# Side-chain changes in a minibinder against an Archease protein

The binder covers a mixed surface on an Archease domain-containing protein from Syntrophaceae: strands offering backbone hydrogen bonds, hydrophobic side chains, and neighbouring helices and loops bearing acidic groups.

Target sequence: MSASWQLLDHTADLGMDVEGSSLEEVFACAGRAIFELMAELDAVEIRVSRDLVVEGTDLADLWVNFLREALYLWSGESLLIKEVQIRQISDTALEATLSGEAYDSGRHVLNMEIKAATYHQAEVVRTPKGWKGRVIFDV

Starting binder, 69 residues: QRIRILVSRKKAEILEEMVKKIGLPRDKELSEDQKEIARRVLRKYGVDPDEKLRRYEKLFRMFVRSLRQ

Predicted complex (target, then binder):
Amino acid sequence: MSASWQLLDHTADLGMDVEGSSLEEVFACAGRAIFELMAELDAVEIRVSRDLVVEGTDLADLWVNFLREALYLWSGESLLIKEVQIRQISDTALEATLSGEAYDSGRHVLNMEIKAATYHQAEVVRTPKGWKGRVIFDV
Amino acid sequence: QRIRILVSRKKAEILEEMVKKIGLPRDKELSEDQKEIARRVLRKYGVDPDEKLRRYEKLFRMFVRSLRQ
Repeated sequence: MSASWQLLDHTADLGMDVEGSSLEEVFACAGRAIFELMAELDAVEIRVSRDLVVEGTDLADLWVNFLREALYLWSGESLLIKEVQIRQISDTALEATLSGEAYDSGRHVLNMEIKAATYHQAEVVRTPKGWKGRVIFDV
Repeated sequence: QRIRILVSRKKAEILEEMVKKIGLPRDKELSEDQKEIARRVLRKYGVDPDEKLRRYEKLFRMFVRSLRQ
């Protein structure tokens, strides 16, 4: 199987597709994946949790809003998130618990920084096996 | 559940050449020999390894993991 390539033109560089059997799995997997891109999560311990309540006008808007809220835990609070639980989700709203710990330069390794999830090509669609979410990042 | 990393064409070419030359290592950081291979690939594509090696190591590991799914 060859790697996925060909994101876009010169203004886009990194993104991901996430597939799962439910919306909860897709959103949870994506929330963790952004932190897995940014850091070595094996060294992150679960010490604190943050509850998020997120709204959107449709699933794609909810998706980007959720990923932006998760990224804010890094950019605004210096938290590295290792576990994501989606407690409730509909087409326009979700409740989630994100857990991890504050960044510690003596223990944690950062690989890259993601500035934002963007609305460019954002989608959440049904698939034969469940759901697929797509997001393009600003790095 | 499955993740596919989407990258520019240049990044995809770099990652594919890393797979060709390094193979598909399991759950480990790259060895120093494998890192030197990665540096040579990055230089071939005009990418400064001093700035970018860690980013490409991470992308490579996630890429390999997705291929093993």

The binder's strand pairs with target strands, helix 1 reaches target D13, and helix 3 lies across target L37, E40 and M112. All structures and effects on binding are computed rather than measured, and may be mistaken. Each variant is compared with the working design, the best one so far.

## R4->Y and V7->N

This pair is predicted to destabilize the complex severely. In the working design, both binder positions form backbone hydrogen bonds, while R4 rests against target S4 and V7 against target W5. The variant cannot be placed reliably, so its contacts are unknown. Polar asparagine may suit the tryptophan poorly, but either change could be responsible.

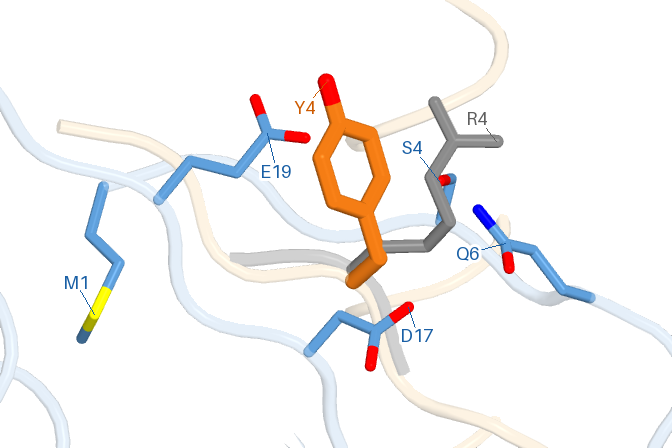
R4->Y near target S4, Q6 and D17, with the old side chain gray, the new one orange and target residues blue. Here and below, any dashes link polar atoms that lie close in one sampled model; the text counts only contacts that most of the models share.

## R2->A and R9->N

The modelled interface deteriorates. Alanine keeps the backbone hydrogen bond to target E19, and binder position 9, previously without a stable partner, now meets target L7. These contacts do not explain the decline.

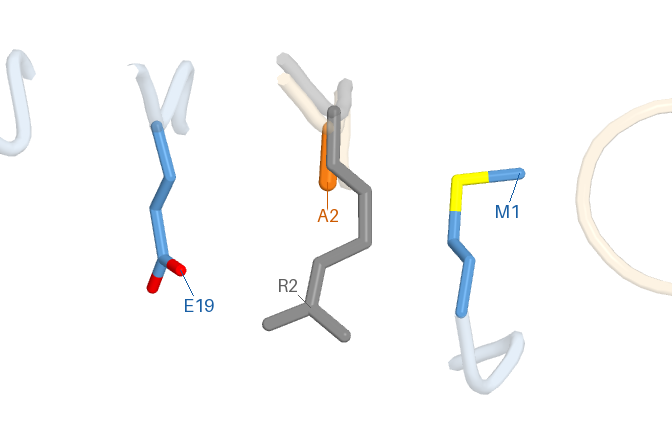
R2->A beside target M1 and E19.

## R61->H and M62->S

Together these changes are expected to hurt. Histidine gives up the salt bridge to target E40, and serine scarcely reaches target L37, which methionine covers. Helix 3 thus loses both a charge pair and hydrophobic contact, either of which could matter.

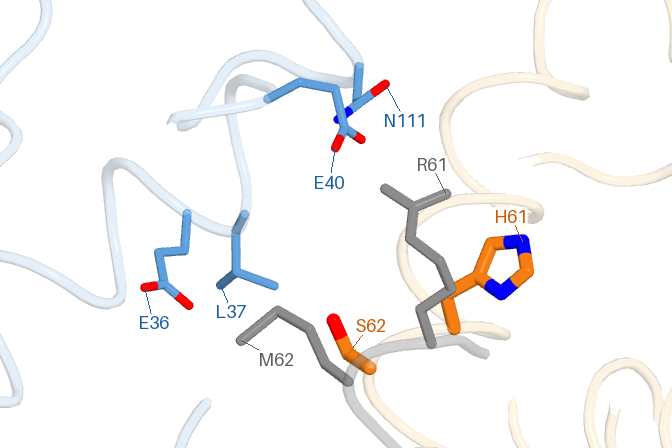
R61->H and M62->S near target L37 and E40.

## R2->A and L6->V

The prediction is a less stable complex. Backbone pairing survives at both positions, but valine loses leucine's contacts with target D17 and R134 while picking up target L8. Shorter reach is a possible cause, though R2->A also appears in an earlier unfavorable pair.

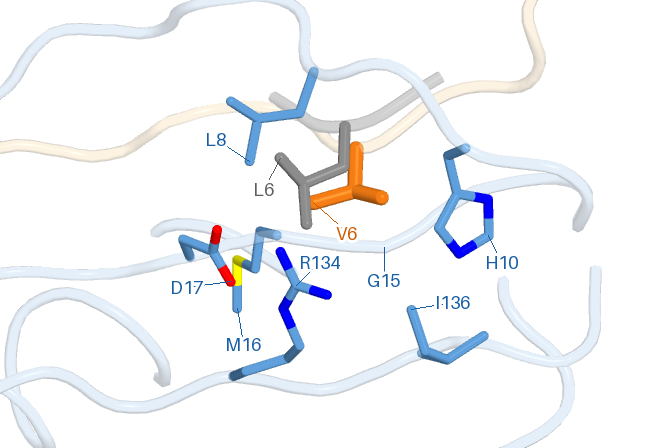
L6->V among target L8, G15, D17 and R134.

## F63->V and L67->S

Predicted stability hardly moves, and the working design stays. Binder position 63 trades target A3 for target W5, while position 67 only grazes the target's N-terminus with either side chain. Neither large hydrophobic residue appears essential.

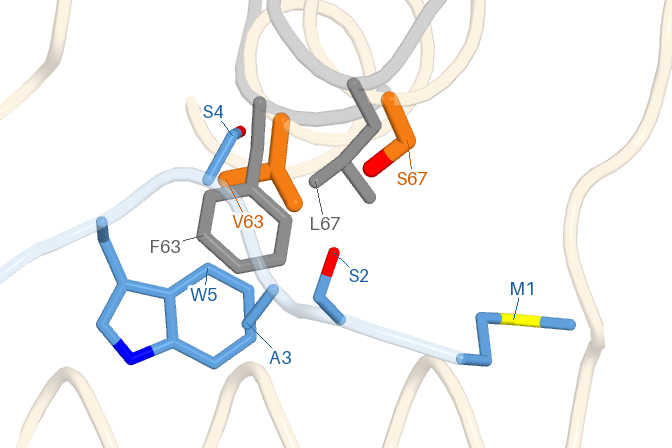
F63->V and L67->S beside target S2, A3 and W5.

## S8->V

This single change is expected to hurt greatly. The binder's serine sits in the loop after the strand, lightly brushing target L7 and D13; with valine, no dependable binding arrangement emerges. Such light contact explains little, although a branched, nonpolar side chain might crowd or distort the loop.

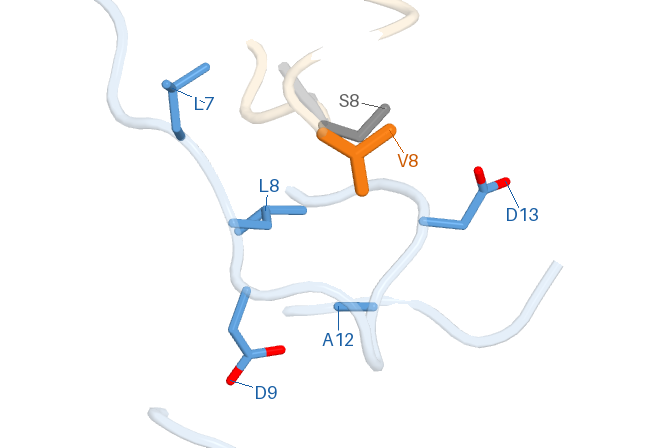
S8->V near target L7 and D13.

## E29->F and R54->P

The modelled interface improves, and both changes enter the working design. In a binder loop, a glutamate with no lasting contact gives way to phenylalanine lying against target E40. In helix 3, proline keeps contact with target N111 but lets go of target V109. Removing negative charge near an acidic patch may help, as may proline's rigidity; their contributions cannot be separated.

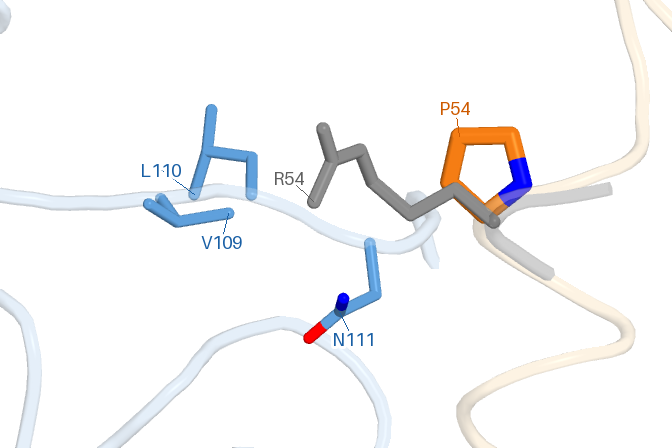
R54->P beside target V109, L110 and N111.

## R4->Q and K58->Q

A large destabilization is predicted. Binder K58 forms a salt bridge with target E40 and hydrogen bonds to the backbone of target E36 and A39; glutamine retains only contact with target N111 and M112. Binder position 4 keeps its backbone pairing but loses its packing against target S4, W5 and Q6. Length and positive charge plausibly matter at one or both positions.

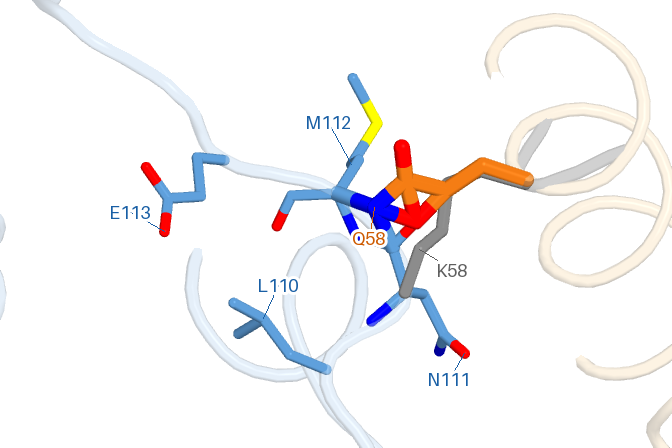
K58->Q near target N111 and M112, with the old binder laid onto the new pose.

## A12->M

This change is predicted to stabilize the complex and is carried forward. Alanine in binder helix 1 hardly reaches target L7, whereas methionine settles against it. The longer, flexible side chain probably fills hydrophobic space that a methyl group leaves open. With no accompanying change, the gain belongs to this position.

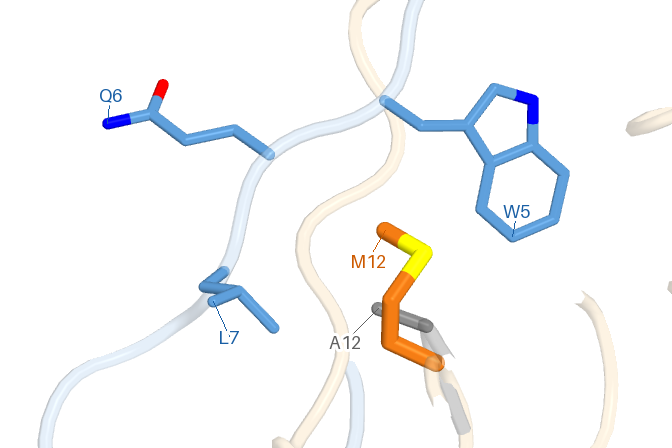
A12->M beside target W5, Q6 and L7.

## V7->L

Here the modelled interface deteriorates. Leucine preserves valine's contact with target W5 and its backbone bonds to target Q6 and L8. However, neighbouring binder S8 loses its hydrogen bond and packing with target D13, suggesting that extra bulk displaces the adjoining loop.

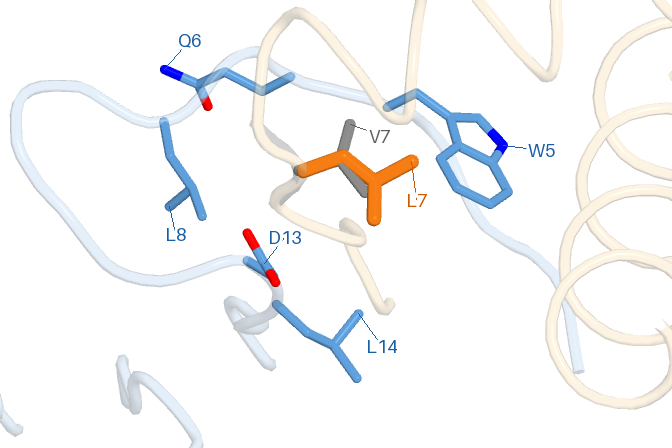
V7->L among target W5, Q6, L8 and D13.

## S66->E

The expected effect is neutral, and the change is not kept. Glutamate loses serine's hydrogen bond to target W5, while binder R2 gains a salt bridge with target E19. The two may offset each other, or the serine bond may contribute little.

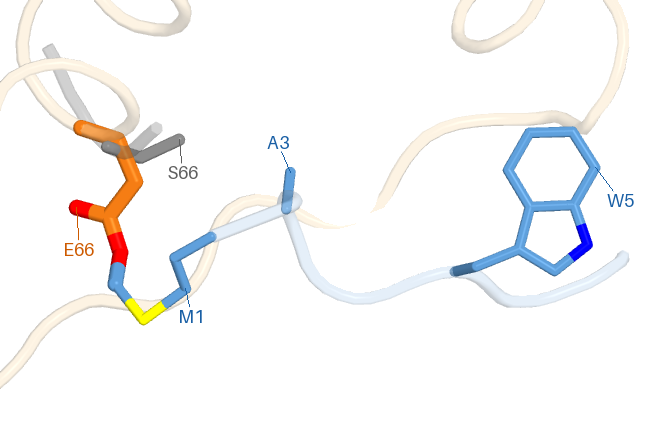
S66->E near target M1, A3 and W5.

## L6->F and F63->L

These changes are predicted to destabilize the complex strongly. Phenylalanine at binder position 6 keeps most of leucine's partners but loses target L8, and both position 63 and binder R4 lose target W5. Since an earlier variant tolerates valine at 63, an awkward ring in the strand is the likelier cause, though it is not tested alone.

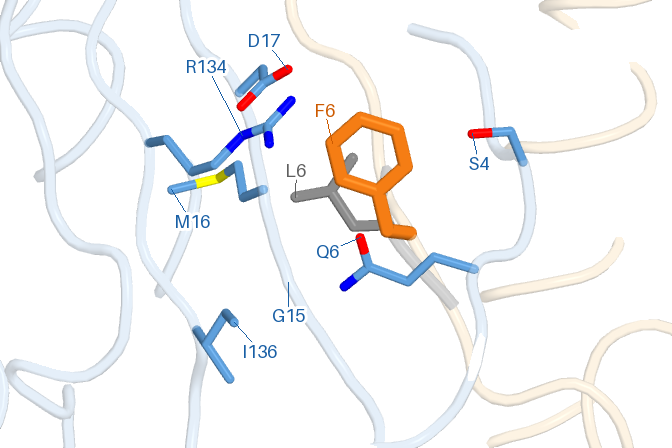
L6->F among target G15, M16, D17 and R134.

## V7->D and L59->F

The modelled interface deteriorates sharply. Binder V7 and L59 both lie against target W5 in the working design, but the variant finds no trustworthy placement. Burying a charge beside the tryptophan could be costly, and a larger ring at 59 could add crowding.

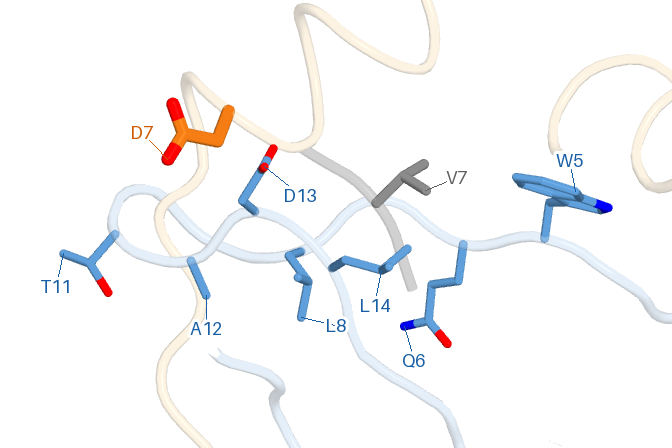
V7->D near target W5, L8 and D13, with the variant laid onto the earlier design's pose.

## R2->D and F63->M

Predicted stability is essentially unchanged, so neither change is adopted. Aspartate turns a like-charge encounter with target K129 into a salt bridge, but now sits near acidic target E19, and salt bridges elsewhere are lost. Methionine maintains contact with target W5. The electrostatic gains and losses may cancel.

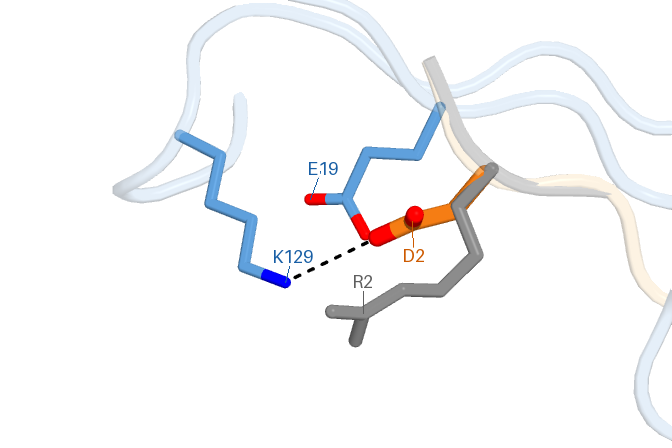
R2->D with target E19 and K129.

## Q1->S and K11->T

This pair is expected to help, and both changes join the working design. Serine retains contact with target C29 and adds packing and a backbone hydrogen bond to target E25. Threonine surrenders lysine's salt bridge to target D13. A closer fit at the binder's N-terminus may outweigh that loss, but neither change is isolated.

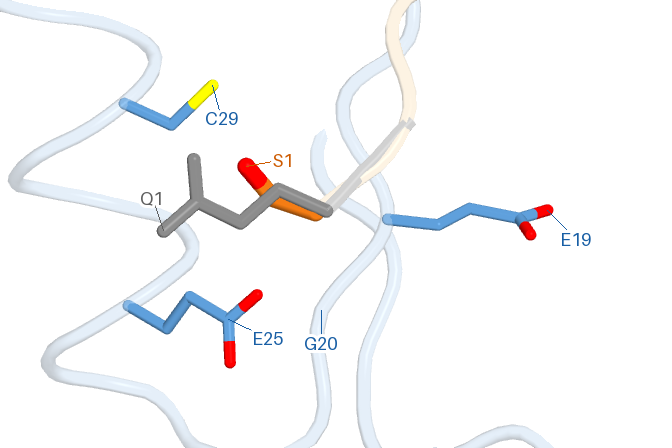
Q1->S beside target E25 and C29.

## R55->S and K58->V

The complex is predicted to become far less stable. Serine keeps target M112 but loses target V139 and the backbone bond to target N111. Valine touches only target N111, abandoning lysine's polar network with target E36, A39 and E40. Both variants replacing binder K58 fare badly, which suggests that this network matters, although each carries a second change.

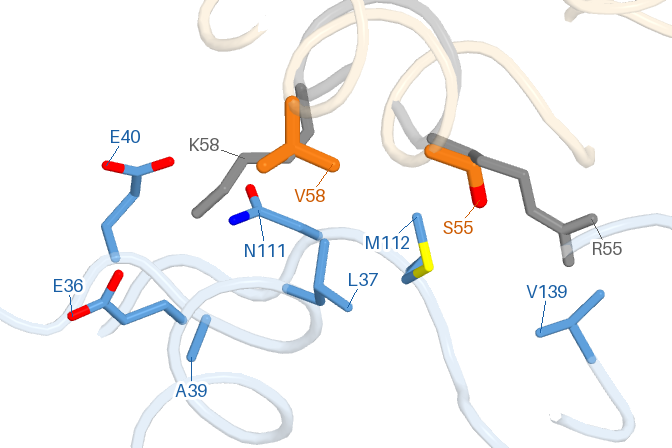
R55->S and K58->V near target E36, E40, N111 and M112.

## L59->R and F63->A

These changes are expected to hurt badly. Both original side chains contact target W5, and neither replacement does: arginine only skims target D13, L14 and M112, while alanine meets target L7. Stripping hydrophobic cover from the tryptophan and introducing a charge nearby is a plausible explanation.

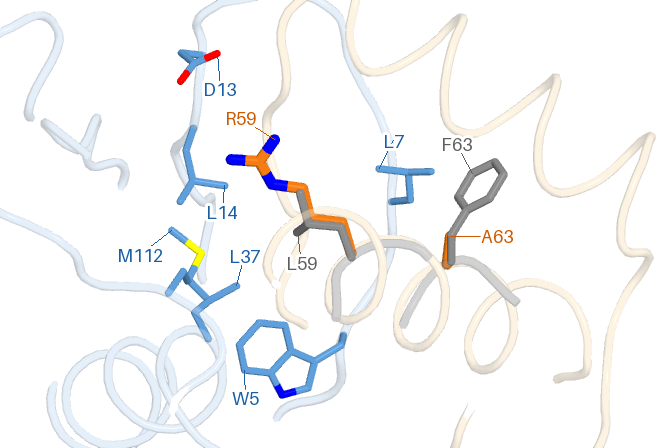
L59->R and F63->A among target W5, L7 and M112.

## F63->Y and R65->E

The modelled interface holds level, and the working design is retained. Tyrosine lies against target W5 as phenylalanine does. Glutamate loses arginine's hydrogen bond to the backbone of target M1, which appears dispensable in this combination.

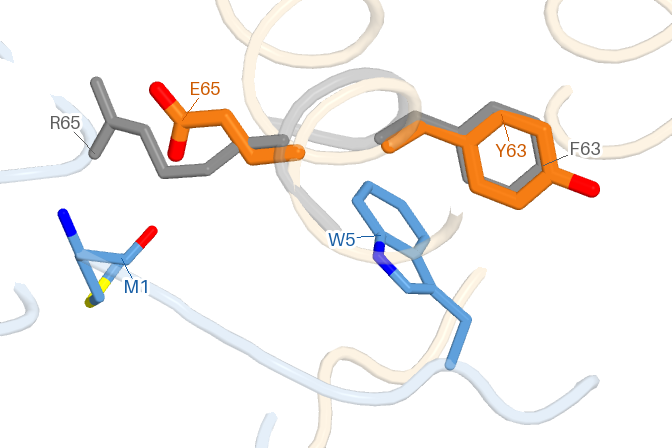
F63->Y and R65->E beside target M1 and W5.

## The resulting design

The best design of the series carries Q1->S, K11->T, A12->M, E29->F and R54->P. Its interface is modelled with confidence, and the complex is predicted to be far more stable than with the starting binder.

Final sequence: SRIRILVSRKTMEILEEMVKKIGLPRDKFLSEDQKEIARRVLRKYGVDPDEKLPRYEKLFRMFVRSLRQ

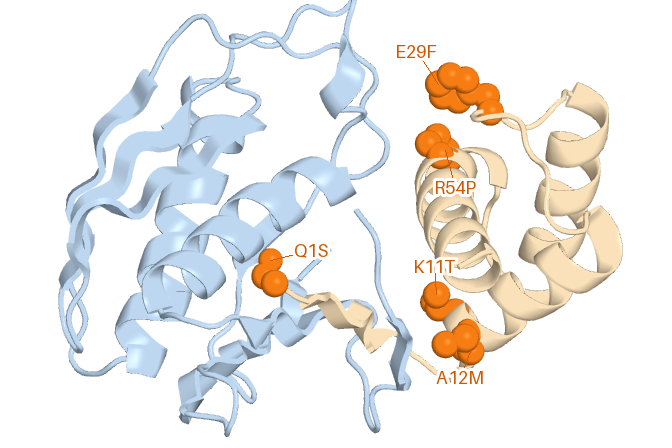
The whole final complex, with the target pale blue, the binder pale orange and side chains that differ from the start as orange spheres.

## What this target wants from a binder

The predictions favor a binder strand, positions 2 to 7, that pairs with the target's backbone on both sides. Leucine at 6 and valine at 7 fit best among those tried, followed by a small serine at 8. Even valine to leucine at 7 is expected to hurt, so added bulk at 7 or 8 is best avoided.

Around target W5 and L7, the models favor hydrophobic cover from binder M12, L59 and M62, with the clearest evidence for methionine at 12. Variants placing polar or charged residues at binder positions 7, 59 or 62 all fare worse, though always alongside another change. Position 63 appears more permissive, accepting valine, methionine or tyrosine in neutral pairs.

Near target E40, the predictions favor keeping the long, positive binder side chains K58 and R61, along with R55 beside target M112 and R4 in the strand. Binder F29 with P54, and S1 with T11, are favored as pairs. Binder positions 65 to 67 appear tolerant, so the priorities are strand fit, hydrophobic cover and the polar network around binder K58.